# Side-chain swaps in a minibinder against an RNase H domain protein

The target was an RNase H type-1 domain-containing protein from Lentibacillus.

Target sequence: MRQKSSKKPVPALPDFWGRSKEPIEKEYKDWIYNQYFSRDVLTIYCDASVNAQKKMAAGFCYVYNGTVTKKYQLINKTRDCSISVFAEIIAIISALKKFPQNVRGSYSSVLIYSDLDYIDNILTQRTSFKNTCLKRAQKELIFTFEQTSRQHPNTKVDISPLTRNQKKHNPFLKAAHNAARELIT

Starting binder sequence: MIKEDVEFFLKRLPEEEKKYLKIAIEKLAKEFKGKEIELLGFSYSPERKTLYAMIKVKDKEMEWKAKV

The two are predicted to dock like this:
Amino acid sequence: MRQKSSKKPVPALPDFWGRSKEPIEKEYKDWIYNQYFSRDVLTIYCDASVNAQKKMAAGFCYVYNGTVTKKYQLINKTRDCSISVFAEIIAIISALKKFPQNVRGSYSSVLIYSDLDYIDNILTQRTSFKNTCLKRAQKELIFTFEQTSRQHPNTKVDISPLTRNQKKHNPFLKAAHNAARELIT
Amino acid sequence: MIKEDVEFFLKRLPEEEKKYLKIAIEKLAKEFKGKEIELLGFSYSPERKTLYAMIKVKDKEMEWKAKV
Repeated sequence: MRQKSSKKPVPALPDFWGRSKEPIEKEYKDWIYNQYFSRDVLTIYCDASVNAQKKMAAGFCYVYNGTVTKKYQLINKTRDCSISVFAEIIAIISALKKFPQNVRGSYSSVLIYSDLDYIDNILTQRTSFKNTCLKRAQKELIFTFEQTSRQHPNTKVDISPLTRNQKKHNPFLKAAHNAARELIT
Repeated sequence: MIKEDVEFFLKRLPEEEKKYLKIAIEKLAKEFKGKEIELLGFSYSPERKTLYAMIKVKDKEMEWKAKV
């Protein structure tokens, strides 16, 4: 007689948009759920906030294997560099350095989403900075990205800008934004 | 706009992108008429057809963008 295993409850599908008044396309919801349930891809949303007092913080939303992990940190700067672009570059550097300890798993790919539209130009040096702290942050980002890729040869690490449609109604980007804002409010 | 900043970016941009810097300078001069502008950074995204600049006006650092 075969031993019958106990019936596991089927997890309810998370409702990331429960109070939204606007309709959200099924394809967009599917894209979000695919990230949430992925066992192959760790998705990381980075965002940064700068308040009126020029304090800066980074927020992070790690999405992997049915788990959403939120992190935040203050961004300490040494000079008058309170531009949000600097804060966003520093946030991405932090995600690159910290993802192995923040999310354990058998993922073969890490995808870091940035709210900075031209982050790809920064990475490829098509963006030029005259400001010293931005130049240094750009160099550190490129170095860290290359070093991280070398340190994880079996893991594809990518950094991508979000499109306007990808930002709209994105619960993970919202979580990253709120984490950063709460820290400096 | 500060001439030294413009020369900095012209020397570093690919030839085909120099026209986009010139367009950005013209738009910035019009938007901030009568004010001195420091250019801290510049980027052009052909995919977004958007000019991005990091500027300083009256000691205030700000991000600026404009469609091409």

All structures and changes in binding described here were computed, not measured.

## 1. Positions 43 and 61

The first step put tyrosine in place of both Ser43 and Glu61, on the binder's first and third strands. Ser43 had hydrogen-bonded to target Asn121 and Thr127, and Glu61 had rested against target Ile83. Relative to the starting design, the predicted outcome was a large loss of binding.

Tyr61 still touched Ile83, while Tyr43 lost the Thr127 bond and binder Tyr44 lost its backbone bond to Asn121. A bulky ring at position 43 may have crowded this polar patch. Neither swap was kept.

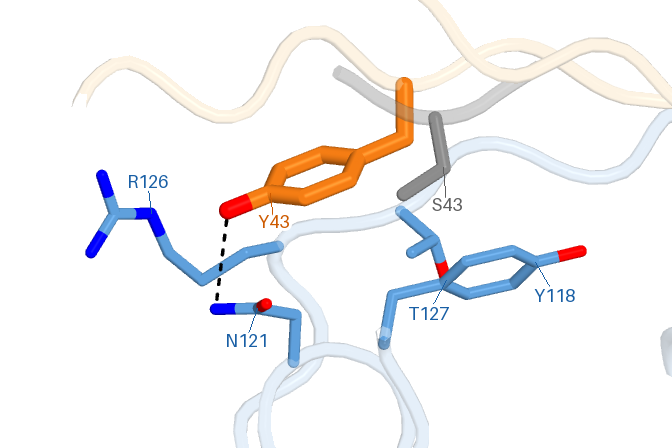
Tyrosine (orange) in place of Ser43 (gray), with target Tyr118, Asn121, Arg126 and Thr127 (blue). Dashes in these pictures mark polar contacts in a single prediction; a bond that most other predictions lack is treated as absent in the text.

## 2. Positions 22 and 25

Leucine in place of Lys22 and valine in place of Ile25 altered second-helix residues that had no steady target contact. Predicted binding came out about equal to that of the starting design, which was retained. The new residues also stayed clear of the target, probably explaining the indifference.

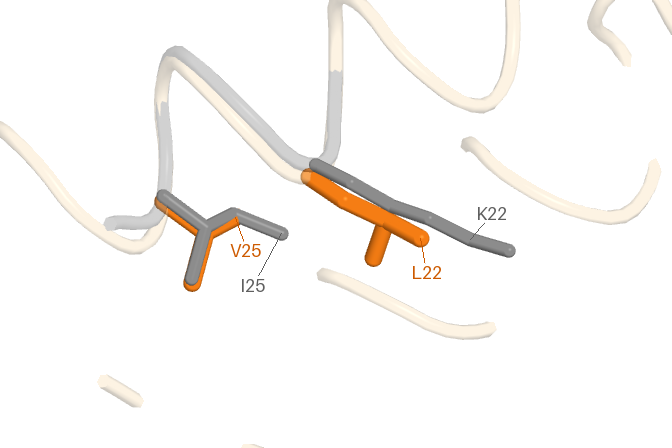
Leucine in place of Lys22 and valine in place of Ile25.

## 3. Positions 45 and 54

Lysine in place of Ser45, on the first strand, came with glutamine in place of Met54, on the second. Ser45 had grazed target Asn121, and Met54 had lain against target Ile83, Val85, Tyr118 and Phe129. Adding these swaps was expected to tighten binding, and both were carried forward.

Lys45 formed a salt bridge with target Asp120 and a hydrogen bond to the backbone of target Asp117. Gln54 stayed against Ile83 and Val85, reached target Leu134 and hydrogen-bonded to Tyr118. Either residue's new polar contacts could have supplied the gain.

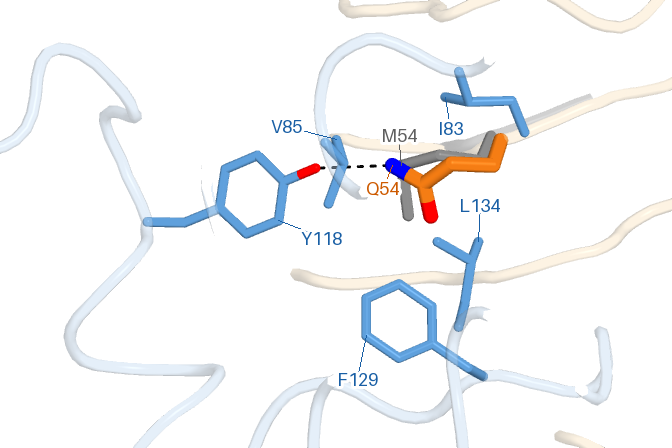
Glutamine in place of Met54, with target Ile83, Val85, Tyr118, Phe129 and Leu134.

## 4. Positions 9 and 52

This step put serine in place of Phe9 and phenylalanine in place of Tyr52. From the first helix, Phe9 had covered target Ser128, Phe129 and Lys130. From the second strand, Tyr52 had touched target Tyr118 and hydrogen-bonded to target Asp117. Against the best design so far, the computed result was a large loss.

The discarded variant could not be placed reliably on the target, so removal of the ring or the hydroxyl remained only a possible cause.

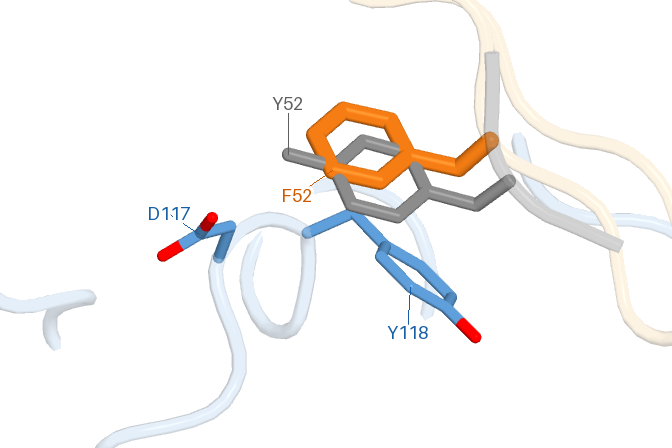
Phenylalanine in place of Tyr52, with target Asp117 and Tyr118.

## 5. Positions 43 and 54

Asparagine in place of Ser43 was paired with methionine in place of Gln54. The serine had bonded to target Asn121 and Thr127, the glutamine to target Tyr118. Modelled binding came out weaker than for the best design so far, and both swaps were dropped.

Asn43 preserved the serine's bonds, but Met54 could not replace the bond to Tyr118. That loss, or the extra bulk at position 43, may have been responsible.

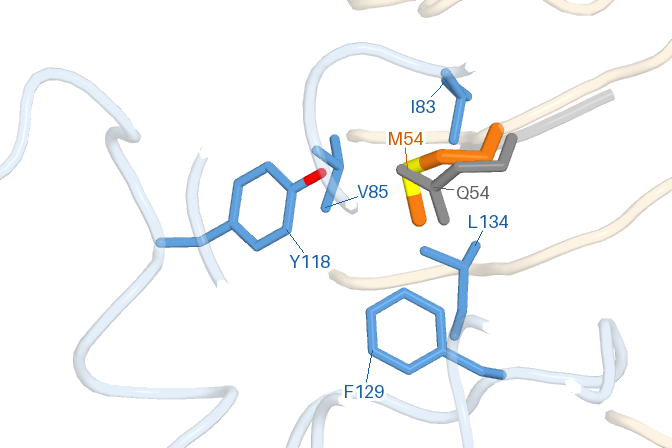
Methionine in place of Gln54, with target Ile83, Val85, Tyr118, Phe129 and Leu134.

## 6. Positions 5 and 12

The first helix received glutamine in place of Asp5 and asparagine in place of Arg12. Asp5 had formed a salt bridge with target Lys130, whereas Arg12 had only brushed target Ser128. The swaps were predicted to weaken binding and were not kept.

Gln5 hardly reached Lys130, and Asn12 remained peripheral, making the lost charge pair the likelier cause.

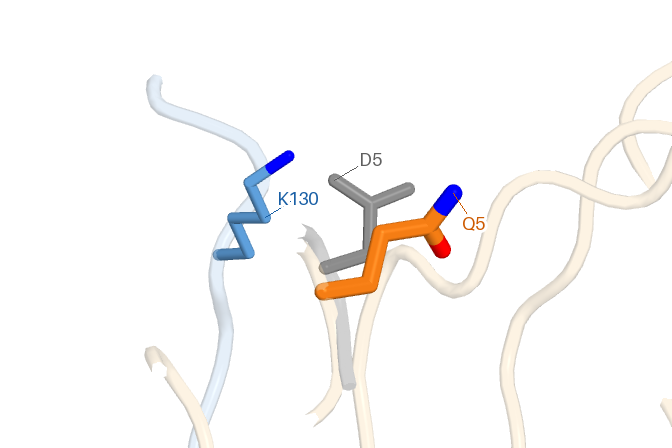
Glutamine in place of Asp5, with target Lys130.

## 7. Positions 9 and 52

Leucine in place of Phe9 accompanied phenylalanine in place of Tyr52, changing the ring against target Ser128 to Lys130 and the hydroxyl bonded to target Asp117. The predicted outcome was a large loss relative to the best design so far, which stood.

Leu9 no longer reached Lys130, and Phe52 kept its packing without the hydrogen bond. Hydrophobic character alone was apparently insufficient at one or both positions.

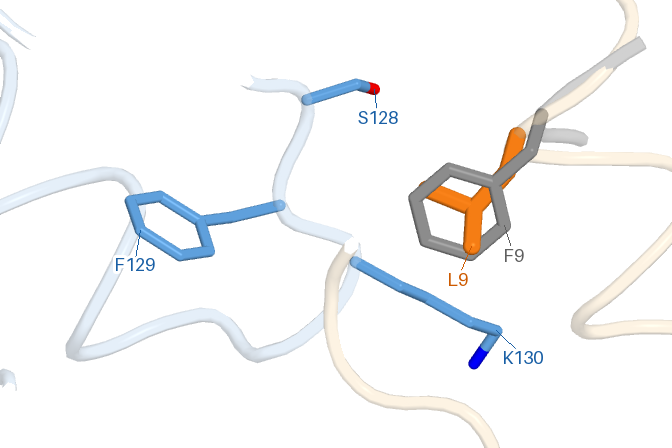
Leucine in place of Phe9, with target Ser128, Phe129 and Lys130.

## 8. Positions 8 and 52

Next came glutamine in place of Phe8, on the first helix, and leucine in place of Tyr52. Phe8 had leaned on target Phe129 and Lys130, and Tyr52 on target Asp117 and Tyr118. Computed binding came out far weaker than for the best design so far, and the pair was dropped.

No dependable bound structure emerged, so contacts could not explain the result, although losing both aromatic rings was a plausible cause.

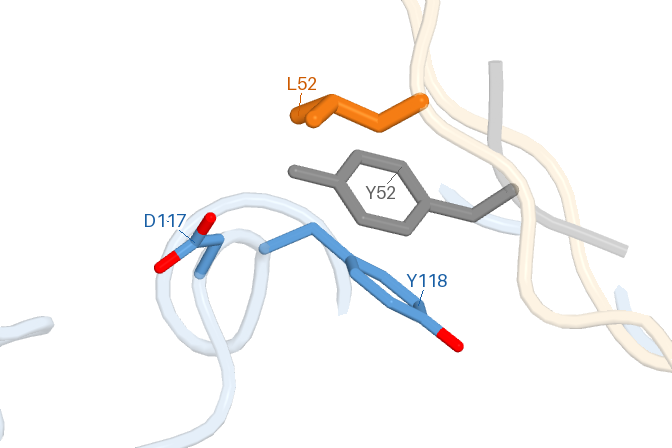
Leucine in place of Tyr52, with target Asp117 and Tyr118.

## 9. Positions 8 and 61

Tyrosine in place of Phe8 was combined with methionine in place of Glu61. Phe8 had contacted target Phe129 and Lys130, while Glu61 by then only skimmed the surface around target Asp80 to Ile83. Adding the swaps was expected to strengthen binding, and both entered the best design so far.

Tyr8 kept the ring contacts and added a hydrogen bond to the Phe129 backbone. Met61 settled against target Asp80, Cys81 and Ile83. The added bond, the closer packing or the removal of a negative charge near Asp80 could each have helped.

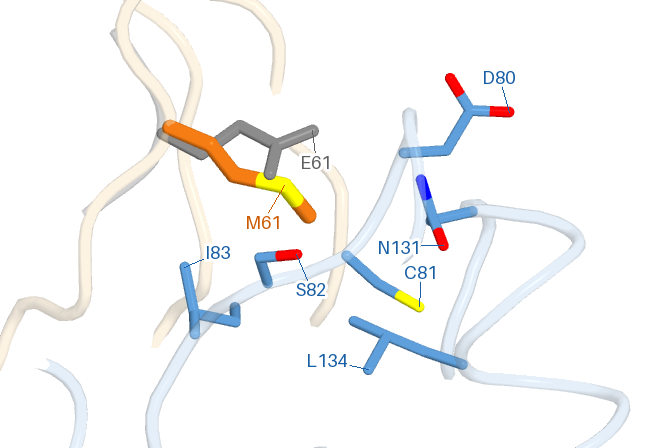
Methionine in place of Glu61, with target residues including Asp80, Cys81 and Ile83.

## 10. Positions 5 and 45

Alanine in place of Asp5 and methionine in place of Lys45 changed the salt-bridge partners of target Lys130 and Asp120, respectively. Compared with the best design so far, the modelled outcome was a loss, and neither was retained.

Ala5 still touched Lys130, and Met45 lay against target Asp117 and Tyr118, suggesting that packing did not compensate for the missing charges.

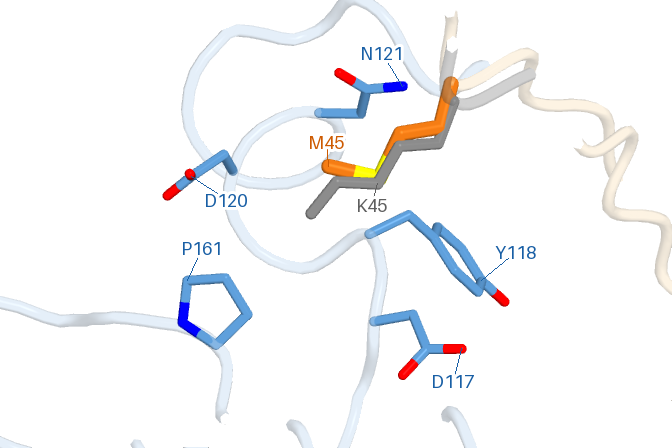
Methionine in place of Lys45, with target residues including Asp117, Tyr118 and Asp120.

## 11. Positions 40 and 52

This step put alanine in place of Leu40, on the first strand, and glutamine in place of Tyr52. Leu40 had touched target Asn131 and paired backbone to backbone with it and target Lys130; Tyr52 had bonded to target Asp117. Predicted binding came out weaker than for the best design so far, which was kept.

Ala40 preserved the backbone bonds but not the packing, and Gln52 touched only target Tyr118. Either lost side-chain contact may have mattered.

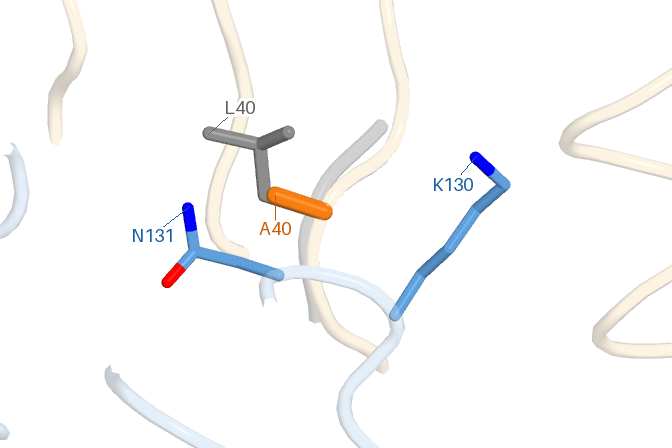
Alanine in place of Leu40, with target Lys130 and Asn131.

## 12. Positions 5 and 8

Arginine in place of Asp5 came with phenylalanine in place of Tyr8. The aspartate had paired with target Lys130, and the tyrosine had bonded to the backbone of target Phe129. The swaps were predicted to weaken binding greatly and were discarded.

In the new pose, Phe8 met target Leu123 and Phe145, and Arg5 grazed Phe145. Since phenylalanine had fitted the original site earlier, repulsion between Arg5 and Lys130 may have driven the shift.

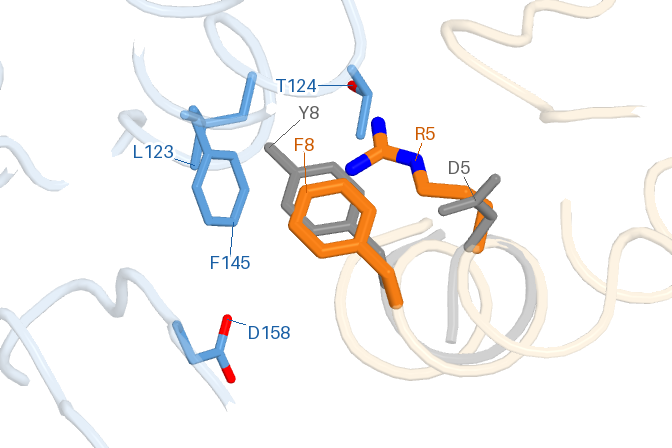
Phenylalanine in place of Tyr8 and arginine in place of Asp5, with the old binder overlaid on the new pose beside target Leu123, Thr124, Phe145 and Asp158.

## 13. Positions 21 and 22

Phenylalanine in place of Leu21 and leucine in place of Lys22 changed second-helix residues without lasting target contacts. Against the best design so far, the computed outcome was essentially neutral, and neither was adopted. The new residues did not engage the target either, and contact changes elsewhere apparently mattered little on balance.

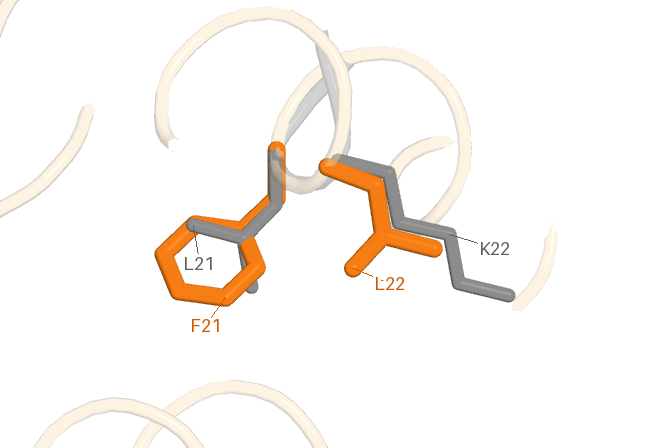
Phenylalanine in place of Leu21 and leucine in place of Lys22.

## 14. Positions 9 and 42

Proline in place of Phe9 accompanied tyrosine in place of Phe42, on the first strand. Phe9 had spanned target Ser128 to Lys130, and Phe42 had shared a backbone hydrogen bond with Ser128. Modelled binding came out far weaker than for the best design so far, and both were dropped.

Tyr42 kept the backbone bond, but Pro9 touched only Lys130. Proline removed the aromatic surface and may also have distorted the helix.

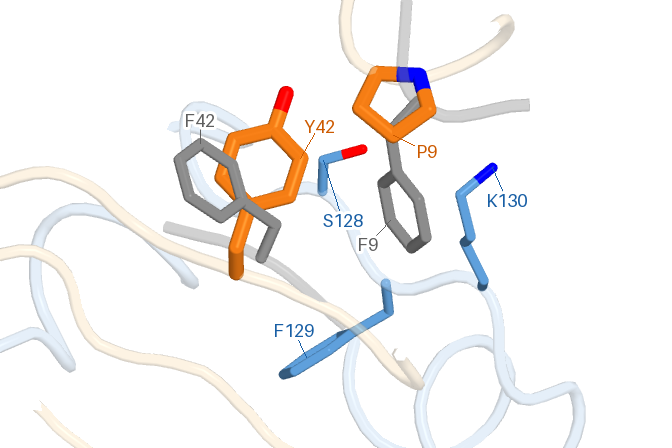
Tyrosine in place of Phe42 and proline in place of Phe9, with target Ser128, Phe129 and Lys130.

## 15. Positions 41 and 63

The first strand received lysine in place of Gly41, and the third aspartate in place of Glu63. Gly41 had lightly touched target Ser128 to Lys130, and Glu63 had hydrogen-bonded to target Ser84 and Val85. The swaps were expected to make binding much weaker and were not kept.

No trustworthy placement was found. Conceivably, lysine obstructed the strand pairing beside Lys130, or aspartate was too short to reach its partners.

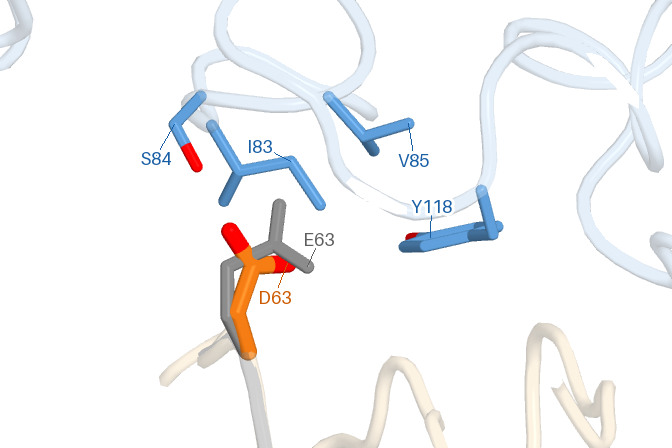
Aspartate in place of Glu63, overlaid on the earlier design's pose, with target Ile83, Ser84, Val85 and Tyr118.

## 16. Positions 17 and 65

Tryptophan in place of Glu17, on the second helix, joined threonine in place of Lys65, on the third strand. Glu17 had formed a salt bridge with target Arg126, and Lys65 had scarcely reached target Asp117. Relative to the best design so far, the predicted outcome was little change, and neither was adopted.

Trp17 lay against target Asn121 and Arg126, while Thr65 made no steady contact. Binder Glu16 took over the salt bridge, which may have compensated.

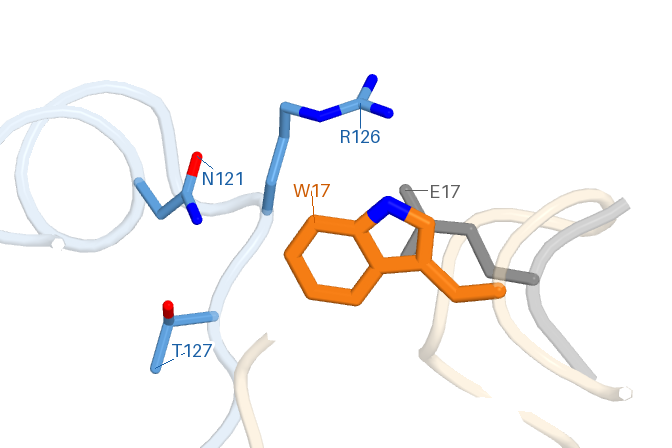
Tryptophan in place of Glu17, with target Asn121, Arg126 and Thr127.

## The best design and the target's preferences

The best design overall arose in step 9 and carried Tyr8, Lys45, Gln54 and Met61. It was predicted to bind far better than the starting design, with a confidently modelled interface.

Final binder sequence: MIKEDVEYFLKRLPEEEKKYLKIAIEKLAKEFKGKEIELLGFSYKPERKTLYAQIKVKDKMMEWKAKV

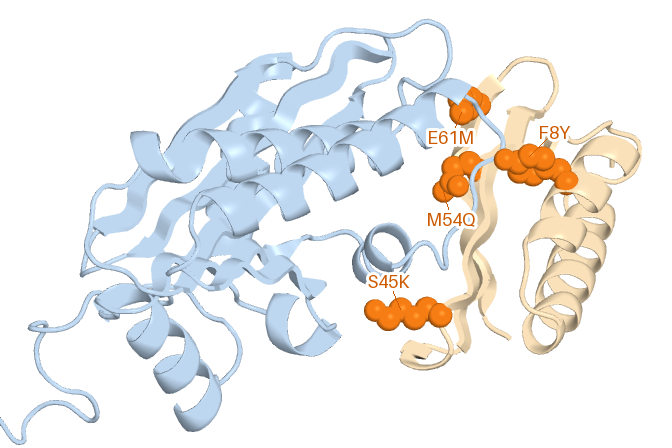
The final complex, with the target pale blue, the binder pale orange and side chains differing from the start as orange spheres.

Because swaps came in pairs, individual preferences remained inferences. Along target Ser128 to Asn131, the predictions favored backbone pairing through binder Leu40 and Phe42, supported by tyrosine at position 8, phenylalanine at 9 and an acid at 5. Around target Asp117 to Asn121, they favored a small hydrogen-bonding residue at binder position 43, lysine at 45 and tyrosine at 52. Toward target Asp80 to Val85, they favored glutamine at binder position 54, methionine at 61 and glutamate at 63.

The second helix tolerated the swaps tried without predicted benefit. The predictions argued against removing the charges at binder positions 5 and 45, enlarging residues 41 or 43, or giving up the aromatic rings at 8, 9 and 52.